User: I have a nanobody designed against a bacterial acylphosphatase.

Target sequence: MEKVLYKIVVKGKVQGVWFRKYTFNEATRLGIKGFVKNEINNTVYIEAEGTLTTLNEFVKWLHKGSPLSKVSLVTFEMDKLKYYKNFEIYS

Starting nanobody: QVQLVESGGGLVQAGGSLRLSCAASGFTYPIQLMAWYRQAPGKEREWVAAITTSGGTTKYADSVKGRFTISRDNAKNTVYLQMNSLKPEDTAVYYCYVLTVPEYWGQGTQVTVSA

This is the structural model for those sequences.
Amino acid sequence: MEKVLYKIVVKGKVQGVWFRKYTFNEATRLGIKGFVKNEINNTVYIEAEGTLTTLNEFVKWLHKGSPLSKVSLVTFEMDKLKYYKNFEIYS
Amino acid sequence: QVQLVESGGGLVQAGGSLRLSCAASGFTYPIQLMAWYRQAPGKEREWVAAITTSGGTTKYADSVKGRFTISRDNAKNTVYLQMNSLKPEDTAVYYCYVLTVPEYWGQGTQVTVSA
């Protein structure tokens, strides 16, 4: 199946709550490549590559987030593939 | 209270065209993506075309590129699928899909393409 790239912004109580670790675990479970990082504006930024169906499952999970998180908004846009090899946690 | 209203399916000869529509209402969380899926008899449901609500970016399955066009009315939360140059292998139930919180599926509309 054709792959796409989602560029995702997650807002809410999403830093200091293990969000990136849980995101890594979910992306790995779904076979998604890309990265997750904290932004200085207190959001989490993700680039995720996979099939449309798996990325939509991933977005649904992001609304739940990590156990201690409180996700208020998930937004994303589709873009050209960058061909990530792994899913990584960035600082 | 959430409603997806699909229309436009039917029987058409190969080489013909159909236009599907799906009007979405009753959502409280913003819609992020609208798409069409299809399921042929004995096969798994597969995505066909998708459009984001933020940037309006479109993606298509390889099997329909150049023949199908997805579009959206920005004001109405309505998504369309223009299906041209239809082939018998396009015969399926077509489902409207809306990604929000949670996701929603339409009831499906039959498209039958005769040889």

How does it sit on the target?

Reply: The structures, and the binding verdicts drawn from their interfaces, are all computed rather than measured. Numbering is sequential along each chain, with no antibody scheme.

The nanobody covers a helix and the neighboring strands. Its CDR3 lies along the helix, with Tyr97, Leu99, Val101 and Glu103 meeting target Asn56, Val59, His63 and Lys60, respectively. In CDR1, Tyr29 and Gln32 reach target His63 and Val74, and Leu33 rests against target Phe76. CDR2 makes hydrogen bonds to target Glu77 and covers Met78. From the framework, Tyr37 bonds to target Thr53 and Trp47 lies against target Leu52.

User: Would Ala50Leu be a step backward for this binder?

Reply: Yes, predicted binding worsens sharply. Binder Ala50 in CDR2 sits against target Leu52. Leucine keeps that contact and reaches target Met78, but binder Tyr37 loses its hydrogen bond to target Thr53, and the salt bridge to target Glu2 passes from binder Lys65 to Lys59. The larger side chain may push the surfaces out of register. The starting design remains the running best.

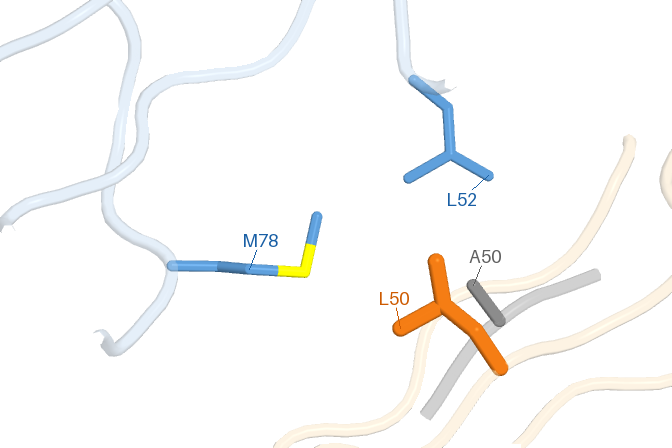
Ala50Leu beside target Leu52 and Met78, with the old side chain gray, the new one orange and target residues blue. Each close-up shows one of several predicted models, with close polar atoms joined by dashes; the text goes by what most predictions agree on, which may be fewer bonds.

User: Should I prioritize Leu33Phe/Lys59Phe when choosing which binders to make?

Reply: No, deprioritize it; predicted binding falls steeply. Binder Leu33 normally touches target Phe76, and binder Lys59 lies across target Val4 and Met78. With two rigid rings in their place, the mutant has no reliable modelled pose. Crowding is plausible, but neither change can be blamed individually.

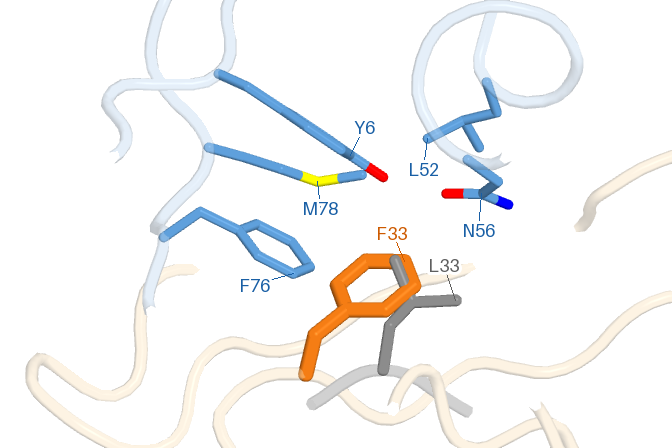
Leu33Phe among target Tyr6, Leu52, Asn56, Phe76 and Met78.

User: If Thr52Arg/Tyr97Thr were made, would you call the result a stronger or weaker binder?

Reply: Much weaker, by prediction. Binder Thr52 hydrogen-bonds to target Glu77 and touches Met78, while binder Tyr97 leans on target Asn56. The mutant's placement is too uncertain to read new contacts. Arginine complements glutamate in charge but may be too long here, and threonine offers less surface than tyrosine.

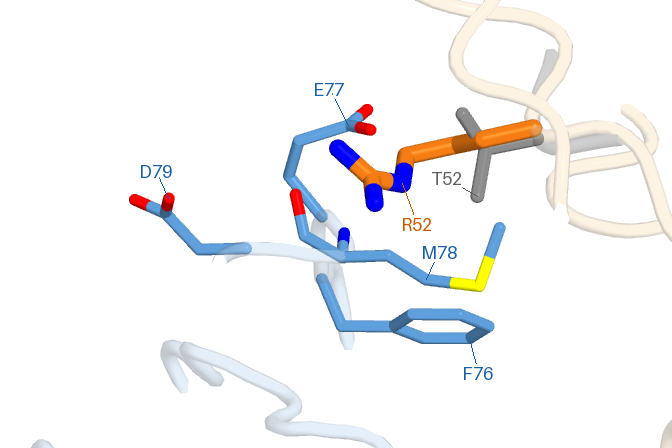
Thr52Arg overlaid on the earlier design's pose, near target Phe76, Glu77 and Met78.

User: Does the Leu99Asn mutant still hold onto the target as well as before?

Reply: No, it is predicted to hold on less well. Binder Leu99 spans target Asn56, Val59 and Phe76, whereas asparagine keeps only Asn56. Binder Gln32 and Tyr37 also lose hydrogen bonds, to target His63 and Thr53, though binder Leu33 picks up some contacts. A polar amide is probably a poor partner for the hydrophobic patch between helix and strand.

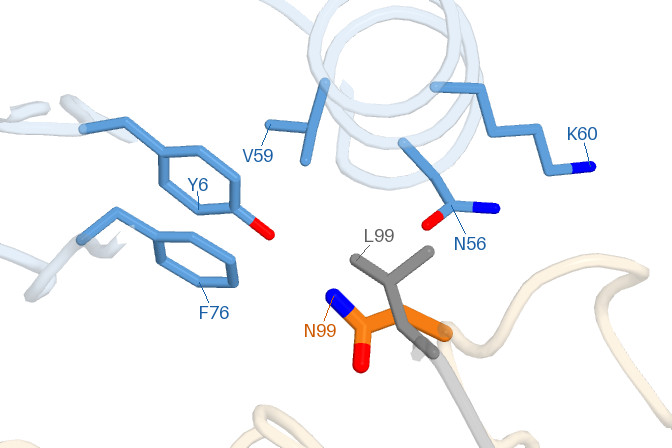
Leu99Asn with target Asn56, Val59, Lys60 and Phe76.

User: Would Tyr29Ile/Lys59Leu be a step backward?

Reply: Yes, predicted binding worsens. Binder Tyr29 touches target His63 and bonds to the backbone of target Val74, but isoleucine finds no lasting partner. Leucine covers target Val4 and Met78 just as lysine does. Binder Gln32 and Ser54 each lose a hydrogen bond too. The visible losses center on CDR1, although the two changes are not separated.

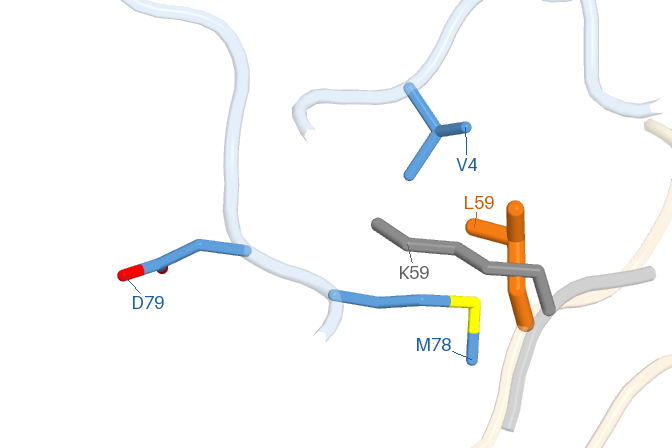
Lys59Leu near target Val4, Met78 and Asp79.

User: Is Tyr29Phe/Glu103Arg one to prioritize?

Reply: No, predicted binding drops heavily, and no dependable pose emerges. Phenylalanine lacks the hydroxyl of binder Tyr29, its likely link to the target Val74 backbone. Arginine replaces binder Glu103, which forms a salt bridge with target Lys60. That could ease repulsion from nearby target Glu57, but it sets two positive charges together.

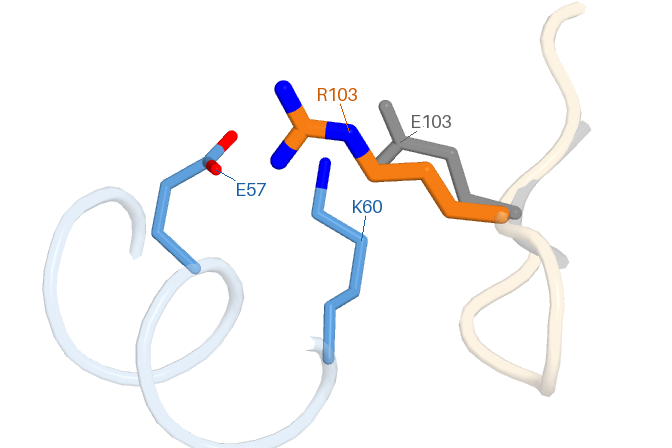
Glu103Arg overlaid on the earlier design's pose, with target Glu57 and Lys60.

User: Would you call Gln32Leu/Ser54Arg a stronger or weaker binder?

Reply: Stronger in the predictions, and it becomes the running best. Leucine gives up binder Gln32's hydrogen bonds to target His63 and Val74 but stays against target Phe76. Arginine gives up binder Ser54's bonds to target Phe76 and Glu77, and only grazes Thr75 and Glu77. Those losses don't explain a gain. Leucine may suit the aromatic ring, or arginine the acidic surroundings, but neither is isolated.

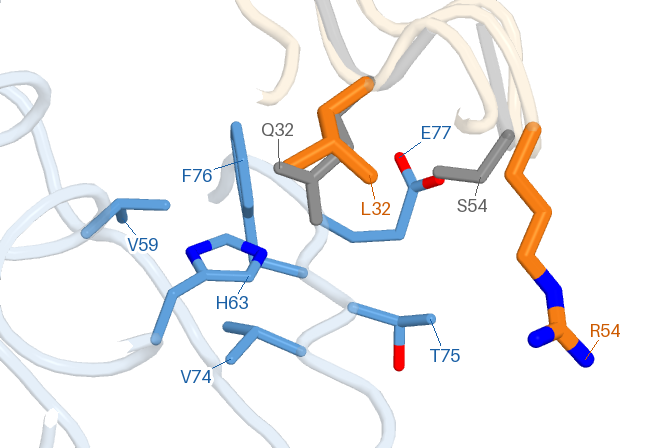
Gln32Leu/Ser54Arg with target His63, Val74, Thr75, Phe76 and Glu77.

User: With Glu103Asp added, does it still hold on as well?

Reply: Yes, and even better by prediction, so this change is carried forward. Like glutamate, binder Asp103 forms a salt bridge with target Lys60 while sitting near the like-charged target Glu57. The contacts show no difference. Perhaps the shorter acid pays less for being held still.

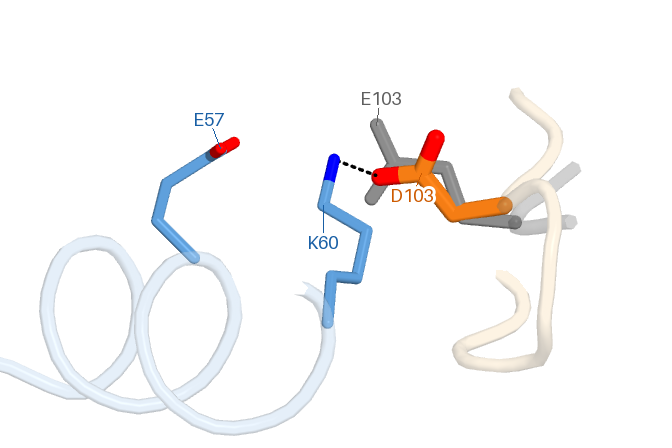
Glu103Asp with target Glu57 and Lys60.

User: Would Asp103Ser be a step backward from there?

Reply: Yes, a large one in predicted binding. Serine hydrogen-bonds to target Lys60 and removes the repulsion from target Glu57, but the salt bridge and the close fit against the lysine are gone. This single change suggests that the charge pairing is worth more than the repulsion costs. Asp103 stays.

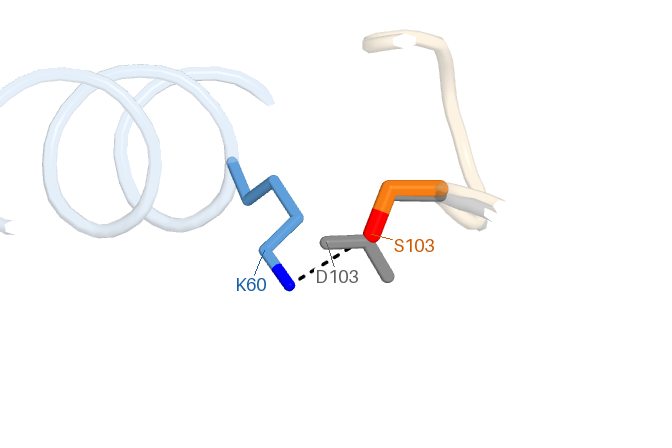
Asp103Ser beside target Lys60.

User: Should I prioritize Tyr97Leu/Thr100Asn?

Reply: No, deprioritize it; expected binding falls a long way. In the running best, binder Tyr97 rests on target Asn56 and binder Thr100 just brushes target Lys60. The mutant cannot be placed with confidence. Losing the broad ring is a reasonable suspect, but the asparagine could also disturb the shape of CDR3.

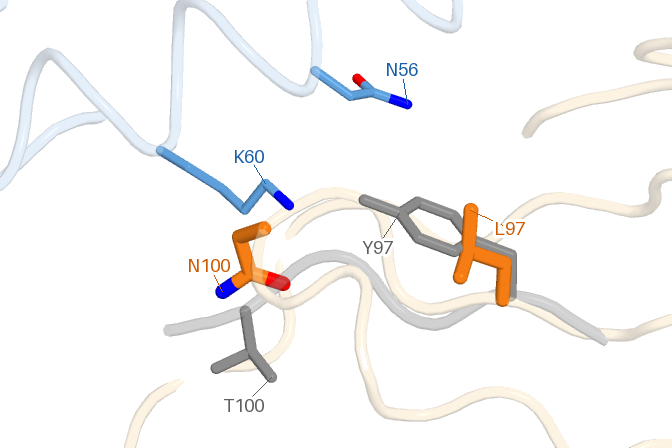
Tyr97Leu/Thr100Asn overlaid on the earlier design's pose, with target Asn56 and Lys60.

User: If Gly55His/Thr100Ser were made, would the binder be stronger or weaker?

Reply: Stronger, as modelled, and both changes join the running best. Binder Gly55 offers target Glu77 only a backbone hydrogen bond. Histidine keeps that bond and lays its side chain against the glutamate. Binder Ser100, like the threonine, hardly meets target Lys60. The added CDR2 surface is the visible difference, though serine may share the credit.

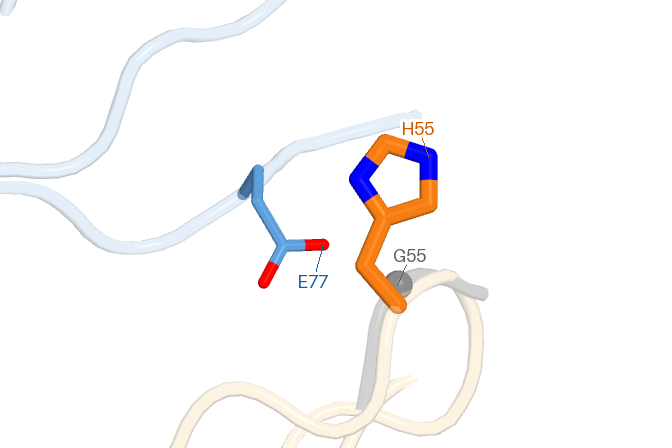
Gly55His beside target Glu77.

User: Does the Thr58Trp mutant hold on as well as that one?

Reply: Yes, about as well in the predictions. Binder position 58 only skims target Met78, whether it is threonine or tryptophan, so the big ring seems to add little interface. Binder Leu33, Thr52 and Thr57 gain contacts with the target strand, to no clear benefit. The running best keeps Thr58.

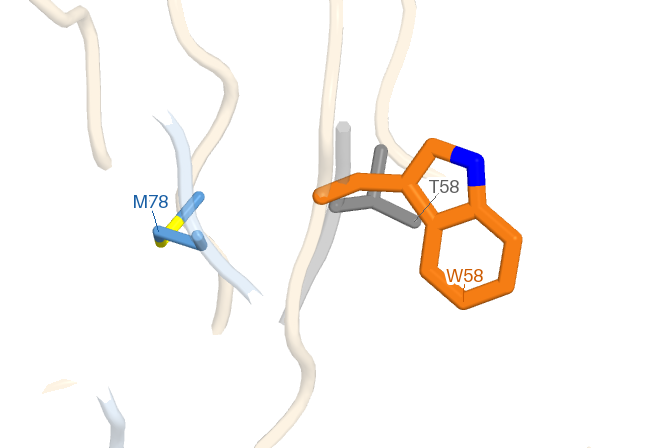
Thr58Trp near target Met78.

User: Would Leu32Tyr/Ser100Phe be a step backward?

Reply: Yes, predicted binding worsens greatly. Where binder Leu32 touches only target Phe76, tyrosine also reaches target His63 and Val74 and hydrogen-bonds to both. Binder Phe100 stays marginal to target Lys60. Meanwhile, binder Tyr29 loses target His63, and binder Glu46 loses target Met1. The contacts don't account for so large a fall; either ring might strain its loop.

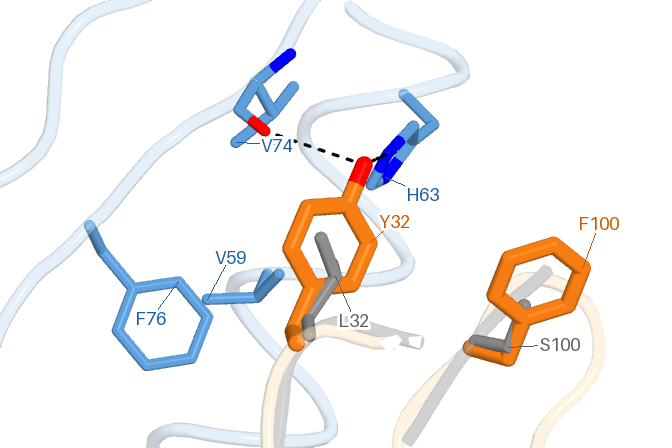
Leu32Tyr/Ser100Phe with target Val59, His63, Val74 and Phe76.

User: Does Tyr97Gln/Asp103Arg deserve priority?

Reply: No, computed binding falls severely, with no trustworthy pose. The mutant removes binder Tyr97's ring from target Asn56 and reverses the charge facing target Lys60. Given the result for Asp103Ser, losing the acid could be enough, so this says little about glutamine.

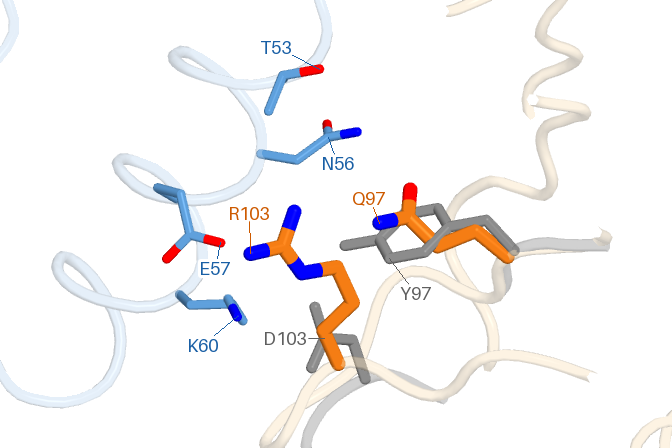
Tyr97Gln/Asp103Arg overlaid on the earlier design's pose, with target Asn56, Glu57 and Lys60.

User: Would Leu32Asp make a stronger or weaker binder?

Reply: Weaker, by prediction. Aspartate still touches target Phe76, as leucine does, and binder Glu46 loses its contact with target Met1. An acid against an aromatic face probably sheds water without gaining a charged partner. This single change supports keeping leucine at binder position 32.

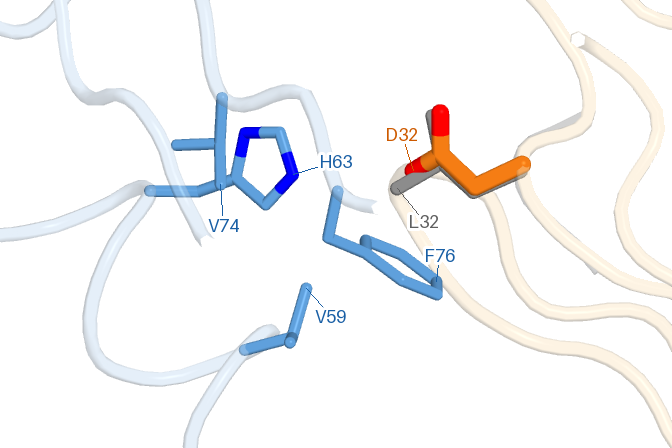
Leu32Asp with target Val59, His63, Val74 and Phe76.

User: Does Thr57Asn/Thr58Gly still hold onto the target as well?

Reply: No, its predicted hold is looser. Binder Thr57 hydrogen-bonds to target Glu77 and sits against Met78; asparagine loses the bond and only grazes the methionine. Binder Gly58 gives up the faint contact threonine has with that same methionine. The missing hydroxyl at 57 is a likely cause, though glycine may also loosen the binder's strand.

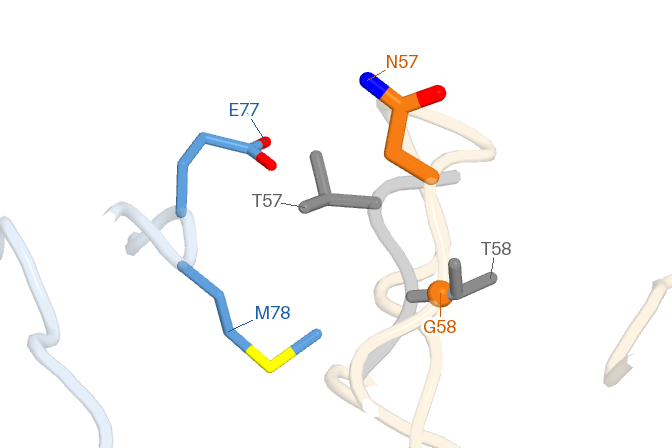
Thr57Asn/Thr58Gly with target Glu77 and Met78.

User: Would Pro102Thr be a step backward?

Reply: No, a predicted step forward, and the new running best. Binder Pro102 has no consistent target contact, and threonine only brushes target Lys60. Binder Tyr29 even loses its hold on target His63. The contacts leave the gain unexplained, but removing proline's backbone constraint may help neighboring Asp103 settle against the target lysine.

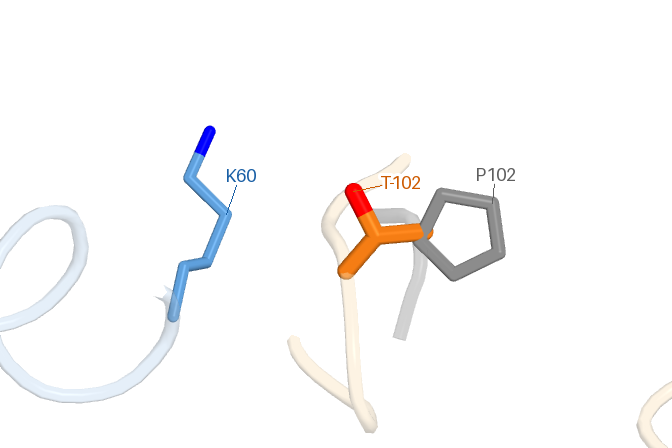
Pro102Thr near target Lys60.

User: Should I prioritize Ala50Pro/His55Met?

Reply: No particular reason; predicted binding is essentially unchanged, so the running best stands. Binder Pro50 keeps alanine's contact with target Leu52 and adds Met78. Binder Met55 meets target Glu77 as histidine does, through backbone and side chain, and binder Arg54 gains a salt bridge to that glutamate. Compact proline may fit where leucine does not, though the two changes could offset each other.

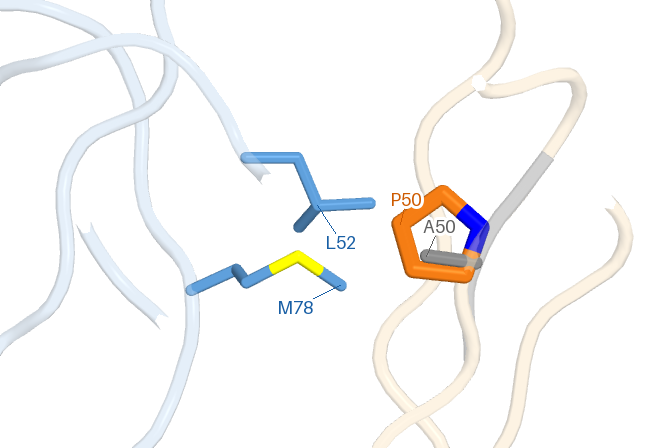
Ala50Pro with target Leu52 and Met78.

User: If Leu99Asn/Asp103Phe were made, would you call it stronger or weaker?

Reply: Far weaker in the predictions, and without a settled pose. In the running best, binder Leu99 touches target Asn56, Val59, Lys60 and Phe76, and binder Asp103 pairs with target Lys60. This mutant removes both the hydrophobic side chain and the acid, and each loss is unfavorable by itself in an earlier mutant.

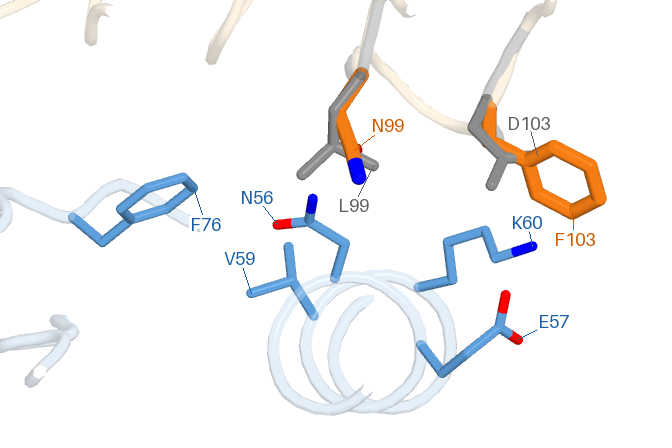
Leu99Asn/Asp103Phe overlaid on the earlier design's pose, with target Asn56, Val59, Lys60 and Phe76.

User: Which design is best overall?

Reply: The one carrying Gln32Leu/Ser54Arg/Gly55His/Thr100Ser/Pro102Thr/Glu103Asp. Its predicted binding is far better than the starting design's, and its modelled interface is confident.

Final nanobody: QVQLVESGGGLVQAGGSLRLSCAASGFTYPILLMAWYRQAPGKEREWVAAITTRHGTTKYADSVKGRFTISRDNAKNTVYLQMNSLKPEDTAVYYCYVLSVTDYWGQGTQVTVSA

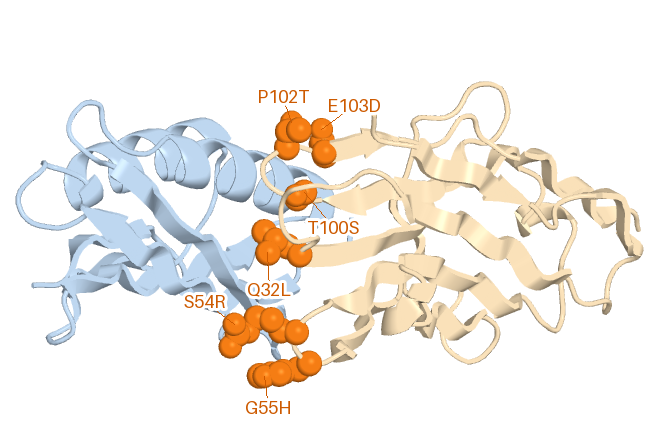
The whole final complex, with the target pale blue, the binder pale orange and side chains that differ from the start as orange spheres.

User: What does this target want from a binder?

Reply: The predictions favor hydrophobic cover for target Phe76 and Val59, supplied by binder Leu32, Leu33 and Leu99. They also favor an acid at binder position 103 facing target Lys60, with aspartate ahead of glutamate, and threonine over proline just before it.

Around target Glu77 and Met78, the favored designs keep the small hydrogen-bonding side chains of binder Thr52 and Thr57, with histidine or perhaps methionine at 55. Target Leu52 is best met by a compact residue at binder position 50, alongside framework Tyr37 and Trp47. Binder Tyr97 is worth keeping against target Asn56. Much of the evidence for positions 33, 52, 55, 57 and 97 comes from paired changes, so it is less certain.

The predictions argue against leucine at binder position 50, aspartate at 32, asparagine at 99, and losing the negative charge at 103. They give no reason to add bulk at 58, and extra contacts alone are a poor guide to a better design.